# Designing a minibinder against a Hymenobacter PorT family protein

Target, a PorT family protein from Hymenobacter: MKTVSLFALGLLAAPVLSQAQTGQPVRFGLKAGATLSTIVGPGTSGDPKVSPLVGGMGGVFATVPLGAAQRWFLQPELLYSQQGYRLSHPATEYDARFRSDYLKLPLLLGIARGGFFAAVGPQAGYLVQVRNTYHSQQVSPAGVPLGPTETINTDLRYYRRWEFSAVAAVGYRWHCGAGLELRYSDTFFSQSHDGLSSNYGYPNAHSLSGQIQASYLLPWH

Starting binder: MTELEKRAEKIAEEDPEFGNMLKDPSYKPIYRHAAYGGISDEDVEKFISVLYRLFFKYKEKKSQ

This is the structural model for those sequences.
Amino acid sequence: MKTVSLFALGLLAAPVLSQAQTGQPVRFGLKAGATLSTIVGPGTSGDPKVSPLVGGMGGVFATVPLGAAQRWFLQPELLYSQQGYRLSHPATEYDARFRSDYLKLPLLLGIARGGFFAAVGPQAGYLVQVRNTYHSQQVSPAGVPLGPTETINTDLRYYRRWEFSAVAAVGYRWHCGAGLELRYSDTFFSQSHDGLSSNYGYPNAHSLSGQIQASYLLPWH
Amino acid sequence: MTELEKRAEKIAEEDPEFGNMLKDPSYKPIYRHAAYGGISDEDVEKFISVLYRLFFKYKEKKSQ
């Protein structure tokens, strides 16, 4: 069966749609989960402290059975995902959270046996929103305390919009179509102004994300 | 240059020790994240007040 999706970009498998001659249908599903993300690289250990940030993710995916082996599959996904890190400097009572929301397009190649599955693949991300929260005391130039601050408005002027990652996942899918998955991603390309990634604020740092996801394959008709 | 960066460098021209704080490894990451974090122009002075908090702590530590 040849499947031509109306998603021009979401049809990552469009050139291979003609090869789905096995009689097994493409299936669609929903997924949602929690993320735990941080950055690693030069300057991210020590003071100030870099620590993980908790976030959420959700979206849709398709499973495309491959070839006569029937155990292999291609899994394009479209996800809204949060990632970032915390920065704290206890000596000055400074605490900040750097959160980036991405629209992510993973393309995974996986294998399944007896309900267990594993998958790997590249992932592109497009930055949609940034929310940076700063919690600190304020002082005038003359040294007069001005009280705390918690929120500072931000925009995307200085951010690189695209990032690229490698993804690895393992999980289990029950007979009913429900699934549970552990996912790991590592960003291997992102650039910022002046040689810093605008998403990380550290030279040569890269983002790591761990996820636990729940999914459901929709009934096929 | 970002608007925060422009403002902070102007202060550093008038007070070299403020500039030394911005380069200090314990304070530089805080400044760099804010400078490239997309702080809107209307909130730049708010973060300058945060940098002065850091600066007075920096000076306090050096005098010990």
């Amino acid at each position: 069966m040849k499947t031509v999706s109306l998603f021009a970009l979401g049809l990552l498998a469009a050139p291979v749609l003609s090869q789905a001659q096995t009689g097994q249908p493409v299936r669609f599903g929903l997924k949602a989960g929690a993320t735990l993300s941080t950055i690693v690289g030069p300057g991210t250990s020590g003071d100030p402290k870099v620590s993980p940030l908790v976030g959420g993710m959700g979206g849709v995916f398709a499973t495309v059975p491959l070839g006569a082996a029937q155990r292999w599959f291609l899994q394009p996904e479209l996800l809204y995902s949060q990632q970032g890190y915390r920065l704290s400097h206890p000596a000055t009572e400074y605490d900040a959270r750097f959160r980036s929301d991405y629209l992510k397009l993973p393309l995974l190649l996986g294998i399944a046996r007896g309900g267990f599955f594993a998958a790997v693949g590249p992932q592109a991300g497009y930055l949609v929103q940034v929310r940076n929260t700063y919690h600190s005391q304020q002082v005038s130039p003359a040294g007069v305390p001005l009280g705390p601050t918690e929120t500072i408005n931000t925009d995307l002027r200085y951010y690189r919009r695209w990032e690229f990652s490698a993804v690895a996942a393992v999980g289990y899918r029950w007979h009913c179509g429900a699934g549970l998955e552990l996912r790991y991603s590592d960003t291997f390309f992102s650039q910022s102004h002046d040689g810093l990634s605008s998403n990380y604020g550290y030279p040569n740092a890269h983002s790591l994300s761990g996820q636990i996801q729940a999914s459901y394959l929709l009934p096929w008709h | 240059m970002t608007e925060l960066e422009k403002r902070a460098e102007k202060i550093a021209e008038e007070d070299p020790e403020f500039g030394n704080m911005l380069k200090d490894p314990s304070y530089k990451p805080i400044y760099r994240h804010a400078a490239y974090g997309g702080i809107s122009d209307e909130d730049v002075e708010k973060f300058i007040s945060v940098l002065y908090r850091l600066f007075f702590k920096y000076k306090e530590k050096k005098s010990q």

All structures and outcomes here are predicted rather than measured, so real binding may differ.

## The third and fourth helices

What does His33Leu, in the binder's third helix, do to the starting design?

The candidate ranks far worse. His33 rests against the target's Phe98 and Tyr200, whereas the leucine variant cannot be placed reliably on the target. Despite these aromatic neighbors, a purely hydrophobic side chain seems not to be enough here.

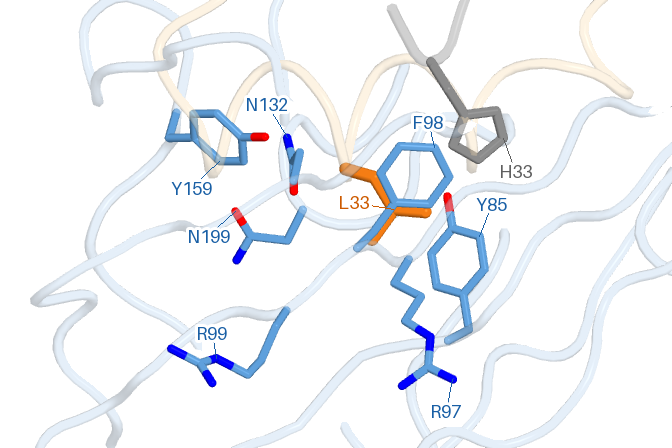
His33Leu overlaid on the earlier pose, with the old side chain gray, the new one orange and target residues, including Phe98, Asn132 and Tyr159, blue. Only one of the repeated predictions is pictured each time, with dashes for its possible hydrogen bonds; some don't hold up in repeat predictions, and the text doesn't count them.

How does Tyr52Ile, in the fourth helix, fare?

Computed binding goes down sharply. The binder's Tyr52 lies across the target's Val139, Ser140 and Pro141, where a strand runs into a loop. Isoleucine yields no dependable complex, perhaps because a short, branched side chain cannot cover that surface as a flat ring does.

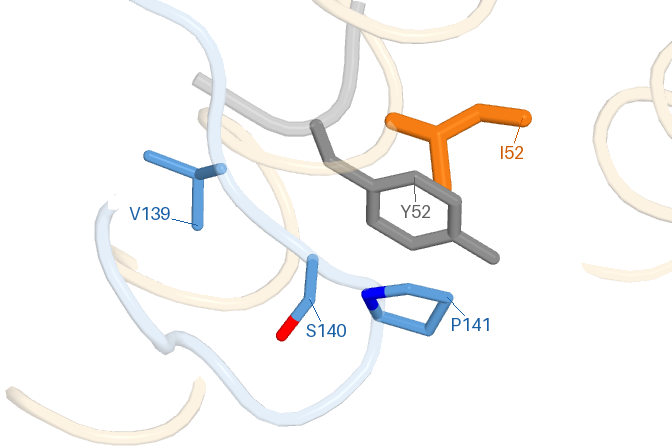
Tyr52Ile overlaid on the earlier pose, beside the target's Val139, Ser140 and Pro141.

What happens with His33Tyr/Lys46Ser, one substitution in each of these helices?

The pair is computed to be strongly unfavorable. Tyr33 keeps histidine's partners and adds hydrogen bonds to the target's Asn132 and Tyr159. Ser46 hydrogen-bonds to the target's Gln138 but gives up lysine's contacts with Thr149, Ile152 and the Thr151 backbone. New hydrogen bonds evidently do not guarantee a gain, though neither substitution can be blamed alone.

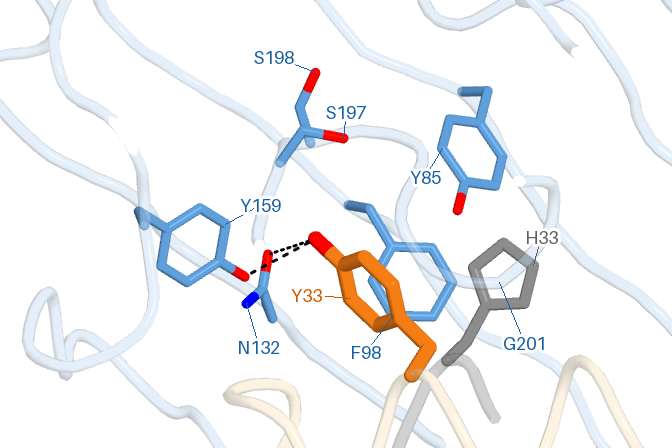
His33Tyr among target residues including Phe98, Asn132 and Tyr159.

## The third helix and the loop before it

What is the effect of Tyr27Gln/Gly38Pro, at opposite ends of the third helix?

The modelled interface deteriorates severely, leaving no trustworthy arrangement. In the working design, still the starting sequence, Tyr27 leans on the target's His89 and Gly38 makes a backbone hydrogen bond with the target's Asp155. Proline restricts the backbone and lacks an amide hydrogen, so it may disrupt this spot, but losing the ring could matter as much.

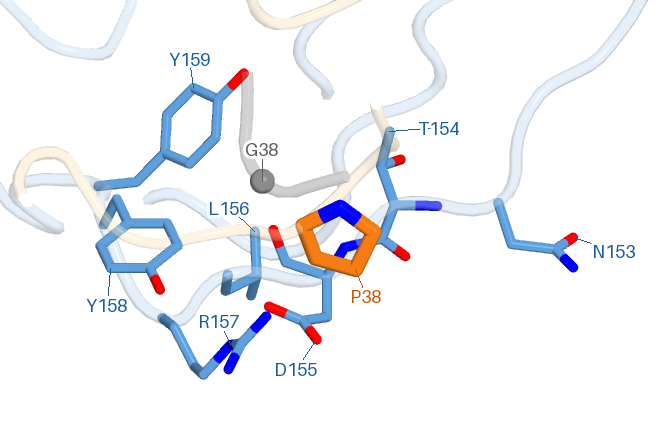
Gly38Pro overlaid on the earlier pose, next to the target's Asn153 through Tyr159.

Does Pro25Ala, in the loop, make a difference?

It ranks far worse. Pro25 only grazes the target's Asp47 and Pro48, so contacts do not explain why the alanine variant's placement becomes uncertain. Proline's rigidity may help shape the binder's loop.

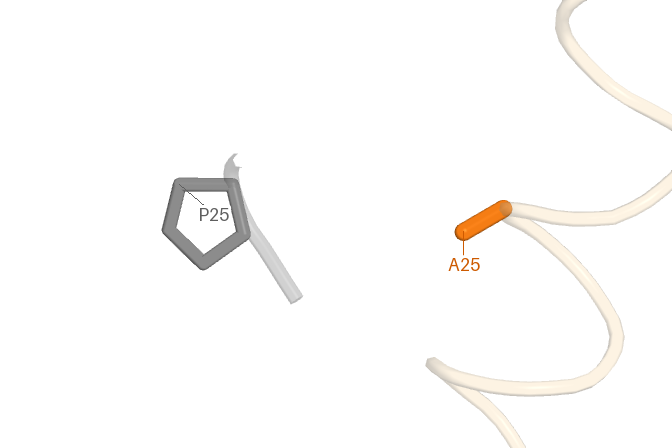
Pro25Ala overlaid on the earlier pose, with no target residue near enough to draw.

How does Tyr27Phe/Lys46Glu/Ser49Ala, spanning the loop and the fourth helix, compare?

Computed binding is essentially unchanged, and the working design stays as it is. Phe27 still meets the target's His89, suggesting that the hydroxyl is dispensable. Glu46 hydrogen-bonds to the target's Thr149 and, through its backbone, to Gln138. Ala49 preserves serine's backbone hydrogen bond with the target's Val139, which needs no side-chain atom. Small opposing effects could be cancelling.

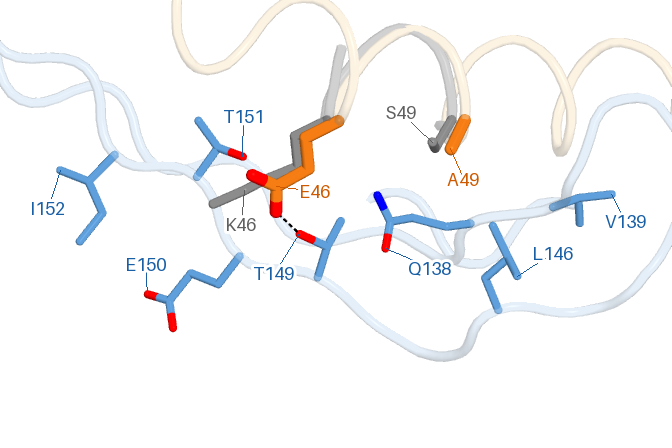
Ser49Ala and Lys46Glu near the target's Gln138, Val139 and Thr149.

What about Pro25Leu, a larger side chain in the loop?

This is computed to be highly unfavorable, and no convincing complex emerges. Both alanine and leucine fare badly at a position that hardly reaches the target, which supports the idea that proline matters for backbone shape.

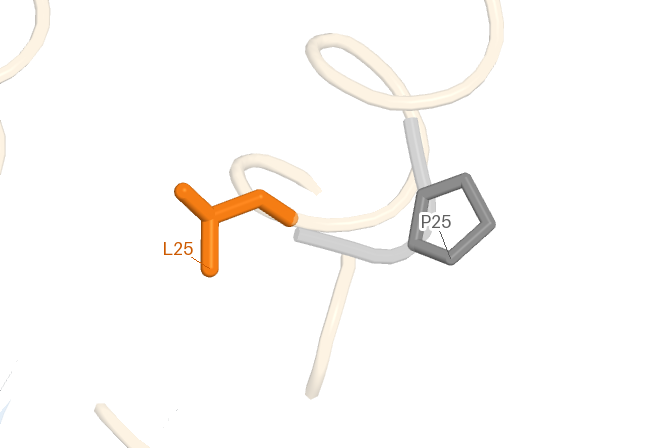
Pro25Leu overlaid on the earlier pose, with no target residue within drawing range.

## The fourth helix and the wider binding face

Does it matter which basic residue sits in the fourth helix, as in Arg53Lys?

Yes: the modelled interface improves, and this candidate becomes the working design. Lys53 retains arginine's salt bridge to the target's Glu93 and its packing against Gln137 and Val139, while adding Thr92. Nearby, the binder's Lys57 gains the target's Ala91, although some packing on the target's Tyr94 and Tyr134 is lost elsewhere. The slimmer lysine may fit better while supplying the same charge.

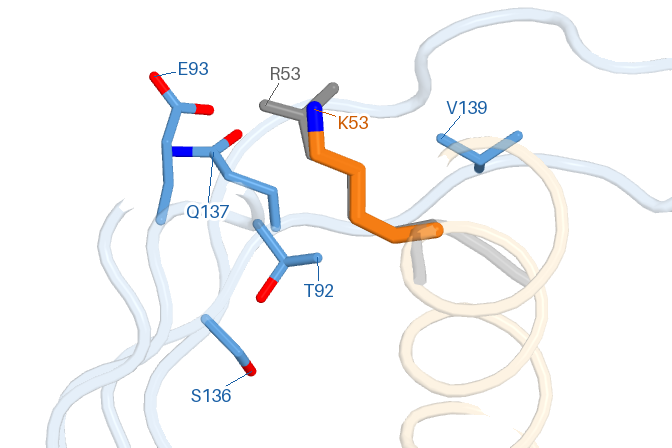
Arg53Lys with the target's Thr92, Glu93, Gln137 and Val139.

Where does His33Gln/Lys53Arg/Lys57Arg stand against this working design?

It ranks far worse, with no reliable docking. Beforehand, His33 touches the target's Phe98 and hydrogen-bonds to its Tyr134, while both lysines contact its Thr92. Restoring Arg53 undoes the previous gain, but the starting design docks with that arginine, so the other substitutions probably contribute in unknown shares.

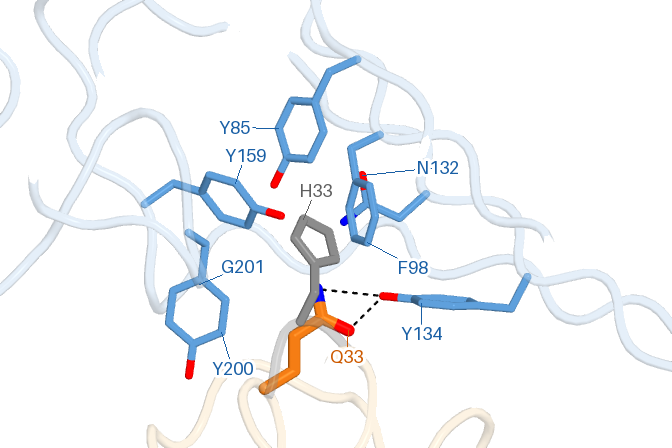
His33Gln near the target's Phe98, Asn132 and Tyr134.

What does Tyr27Asn do on its own in the binder's loop?

Predicted binding drops steeply. Without the ring that lay against the target's His89, the binder finds no settled position. Since phenylalanine appears in a neutral candidate and glutamine in a very poor one, an aromatic side chain is the likely requirement.

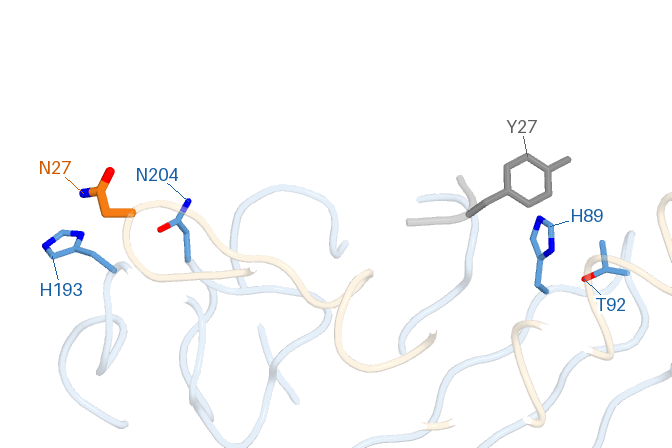
Tyr27Asn overlaid on the earlier pose, near the target's His89 and Thr92.

How does Ser26Val/Phe56Glu, in the loop and the fourth helix, turn out?

It ranks worse. Val26 makes fuller contact with the target's Asp47 and His89 than serine does. However, Phe56 covers the target's Val139, Pro141, Ala142 and Gly143, while Glu56 merely brushes that patch. Putting a charge on this largely nonpolar surface is the plausible cost, although neither substitution is tested alone.

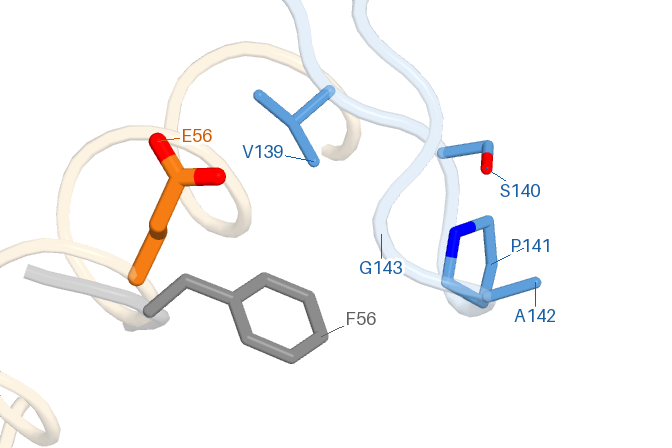
Phe56Glu beside the target's Val139 through Gly143.

And Thr2Leu/Tyr36Ile/Phe56Glu, which also involves the N-terminus and the third helix?

The modelled interface deteriorates greatly, and the new contacts cannot be read with confidence. Besides removing the Phe56 ring, the candidate replaces Thr2, which touches the target's Tyr158, and Tyr36, which touches its Tyr200. Losing aromatic packing in both helices may be too much.

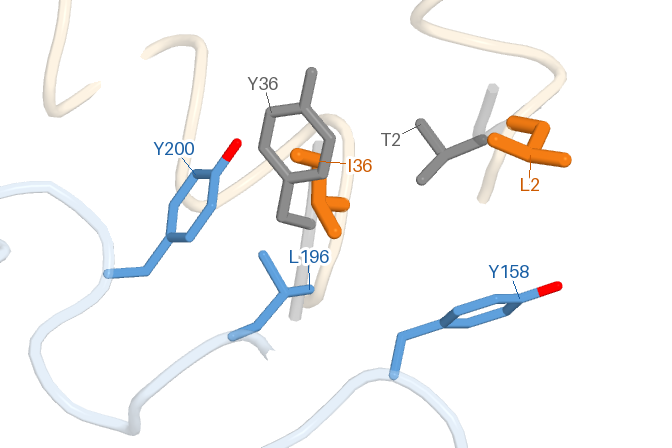
Tyr36Ile and Thr2Leu with the target's Tyr158, Leu196 and Tyr200.

## Around the target's Tyr94 and Phe98

What follows from Ile30Met/Asp43Asn, in the third helix and the loop after it?

Computed binding goes up, and both substitutions join Lys53 in the working design. Met30 keeps isoleucine's contacts with the target's His89 and Tyr94, while the target's Pro48 now meets the binder's Pro29 instead. Asn43 touches the target's Thr151 just as aspartate does. The contacts offer little explanation; methionine's flexibility or the removal of a negative charge could be responsible.

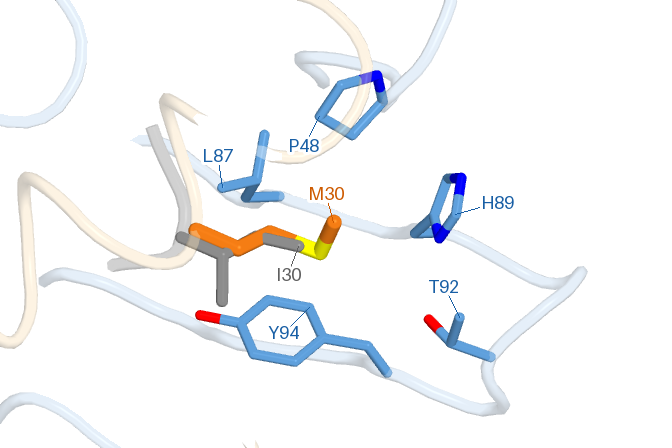
Ile30Met near the target's Pro48, His89 and Tyr94.

What does His33Gln do by itself in this background?

The candidate ranks about level and is not carried forward. Gln33 stays against the target's Phe98 and trades histidine's hydrogen bond to Tyr134 for one to the Gly201 backbone. Glutamine resembles histidine in reach and polarity, which may be why it is tolerated here whereas leucine was not in the starting design. The earlier setback with glutamine may therefore reflect the accompanying arginines or the different background.

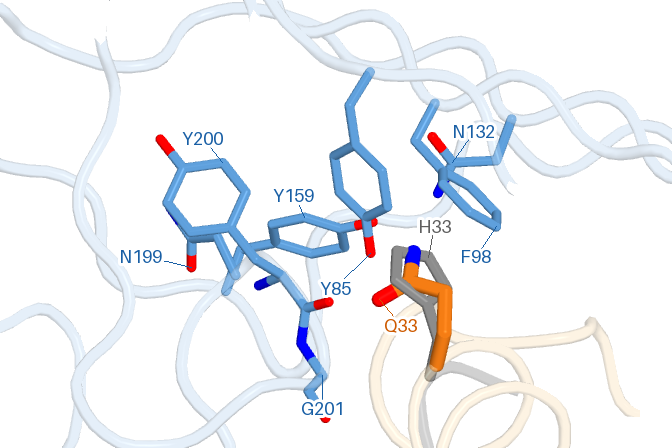
His33Gln with the target's Phe98, Tyr200 and Gly201.

How does His33Gln/Leu54Phe/Phe55Tyr perform, with two neighboring substitutions in the fourth helix?

The combination is computed to be favorable, and all three are kept. Gln33 contacts the target's Phe98 and hydrogen-bonds to its Tyr134. Phe54 retains leucine's contact with the target's Thr92 and also reaches Tyr94, while position 55 has no consistent target contact with either side chain. Because His33Gln alone is neutral, the added aromatic packing is the likeliest explanation, but Phe54 is not tested separately.

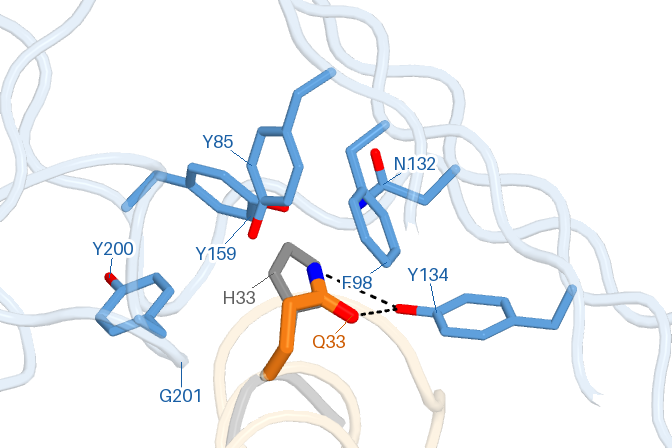
His33Gln beside the target's Phe98, Tyr134 and Tyr159.

## The whole interface

The best design carries Ile30Met/His33Gln/Asp43Asn/Arg53Lys/Leu54Phe/Phe55Tyr. It ranks far better than the start, and its interface is predicted with confidence.

Its sequence: MTELEKRAEKIAEEDPEFGNMLKDPSYKPMYRQAAYGGISDENVEKFISVLYKFYFKYKEKKSQ

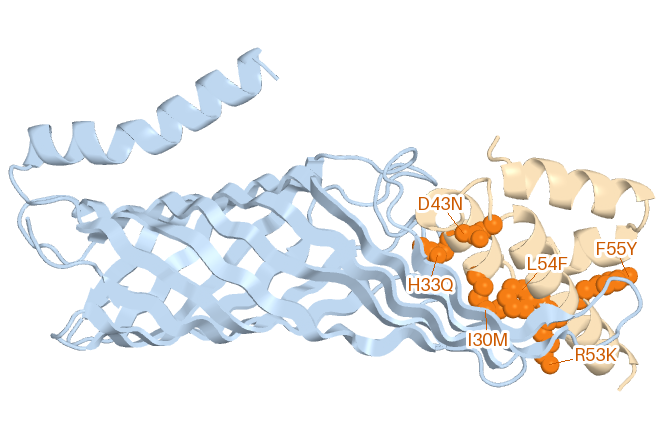
The final complex, with the target pale blue, the binder pale orange and side chains that differ from the start as orange spheres.

Along the binder's fourth helix, the predictions favor aromatic rings at 52 and probably 56, covering the target's surface around Val139 and Pro141, next to the backbone hydrogen bond from position 49. They prefer lysine to arginine at 53, opposite the target's Glu93. Phe54 and Met30, both against the target's Tyr94, and a neutral Asn43 are favored as parts of combinations.

In the third helix and its preceding loop, the predictions favor proline at 25, an aromatic ring at 27 against the target's His89, and a medium-sized, hydrogen-bonding side chain at 33 beside the target's Phe98: histidine or, in a suitable background, glutamine.

They argue against replacing Pro25, putting a small polar residue at 27, or using branched aliphatic side chains at 33 or 52. Glutamate at 56, proline at 38 and tyrosine at 33 also look risky, though each is seen only alongside other substitutions.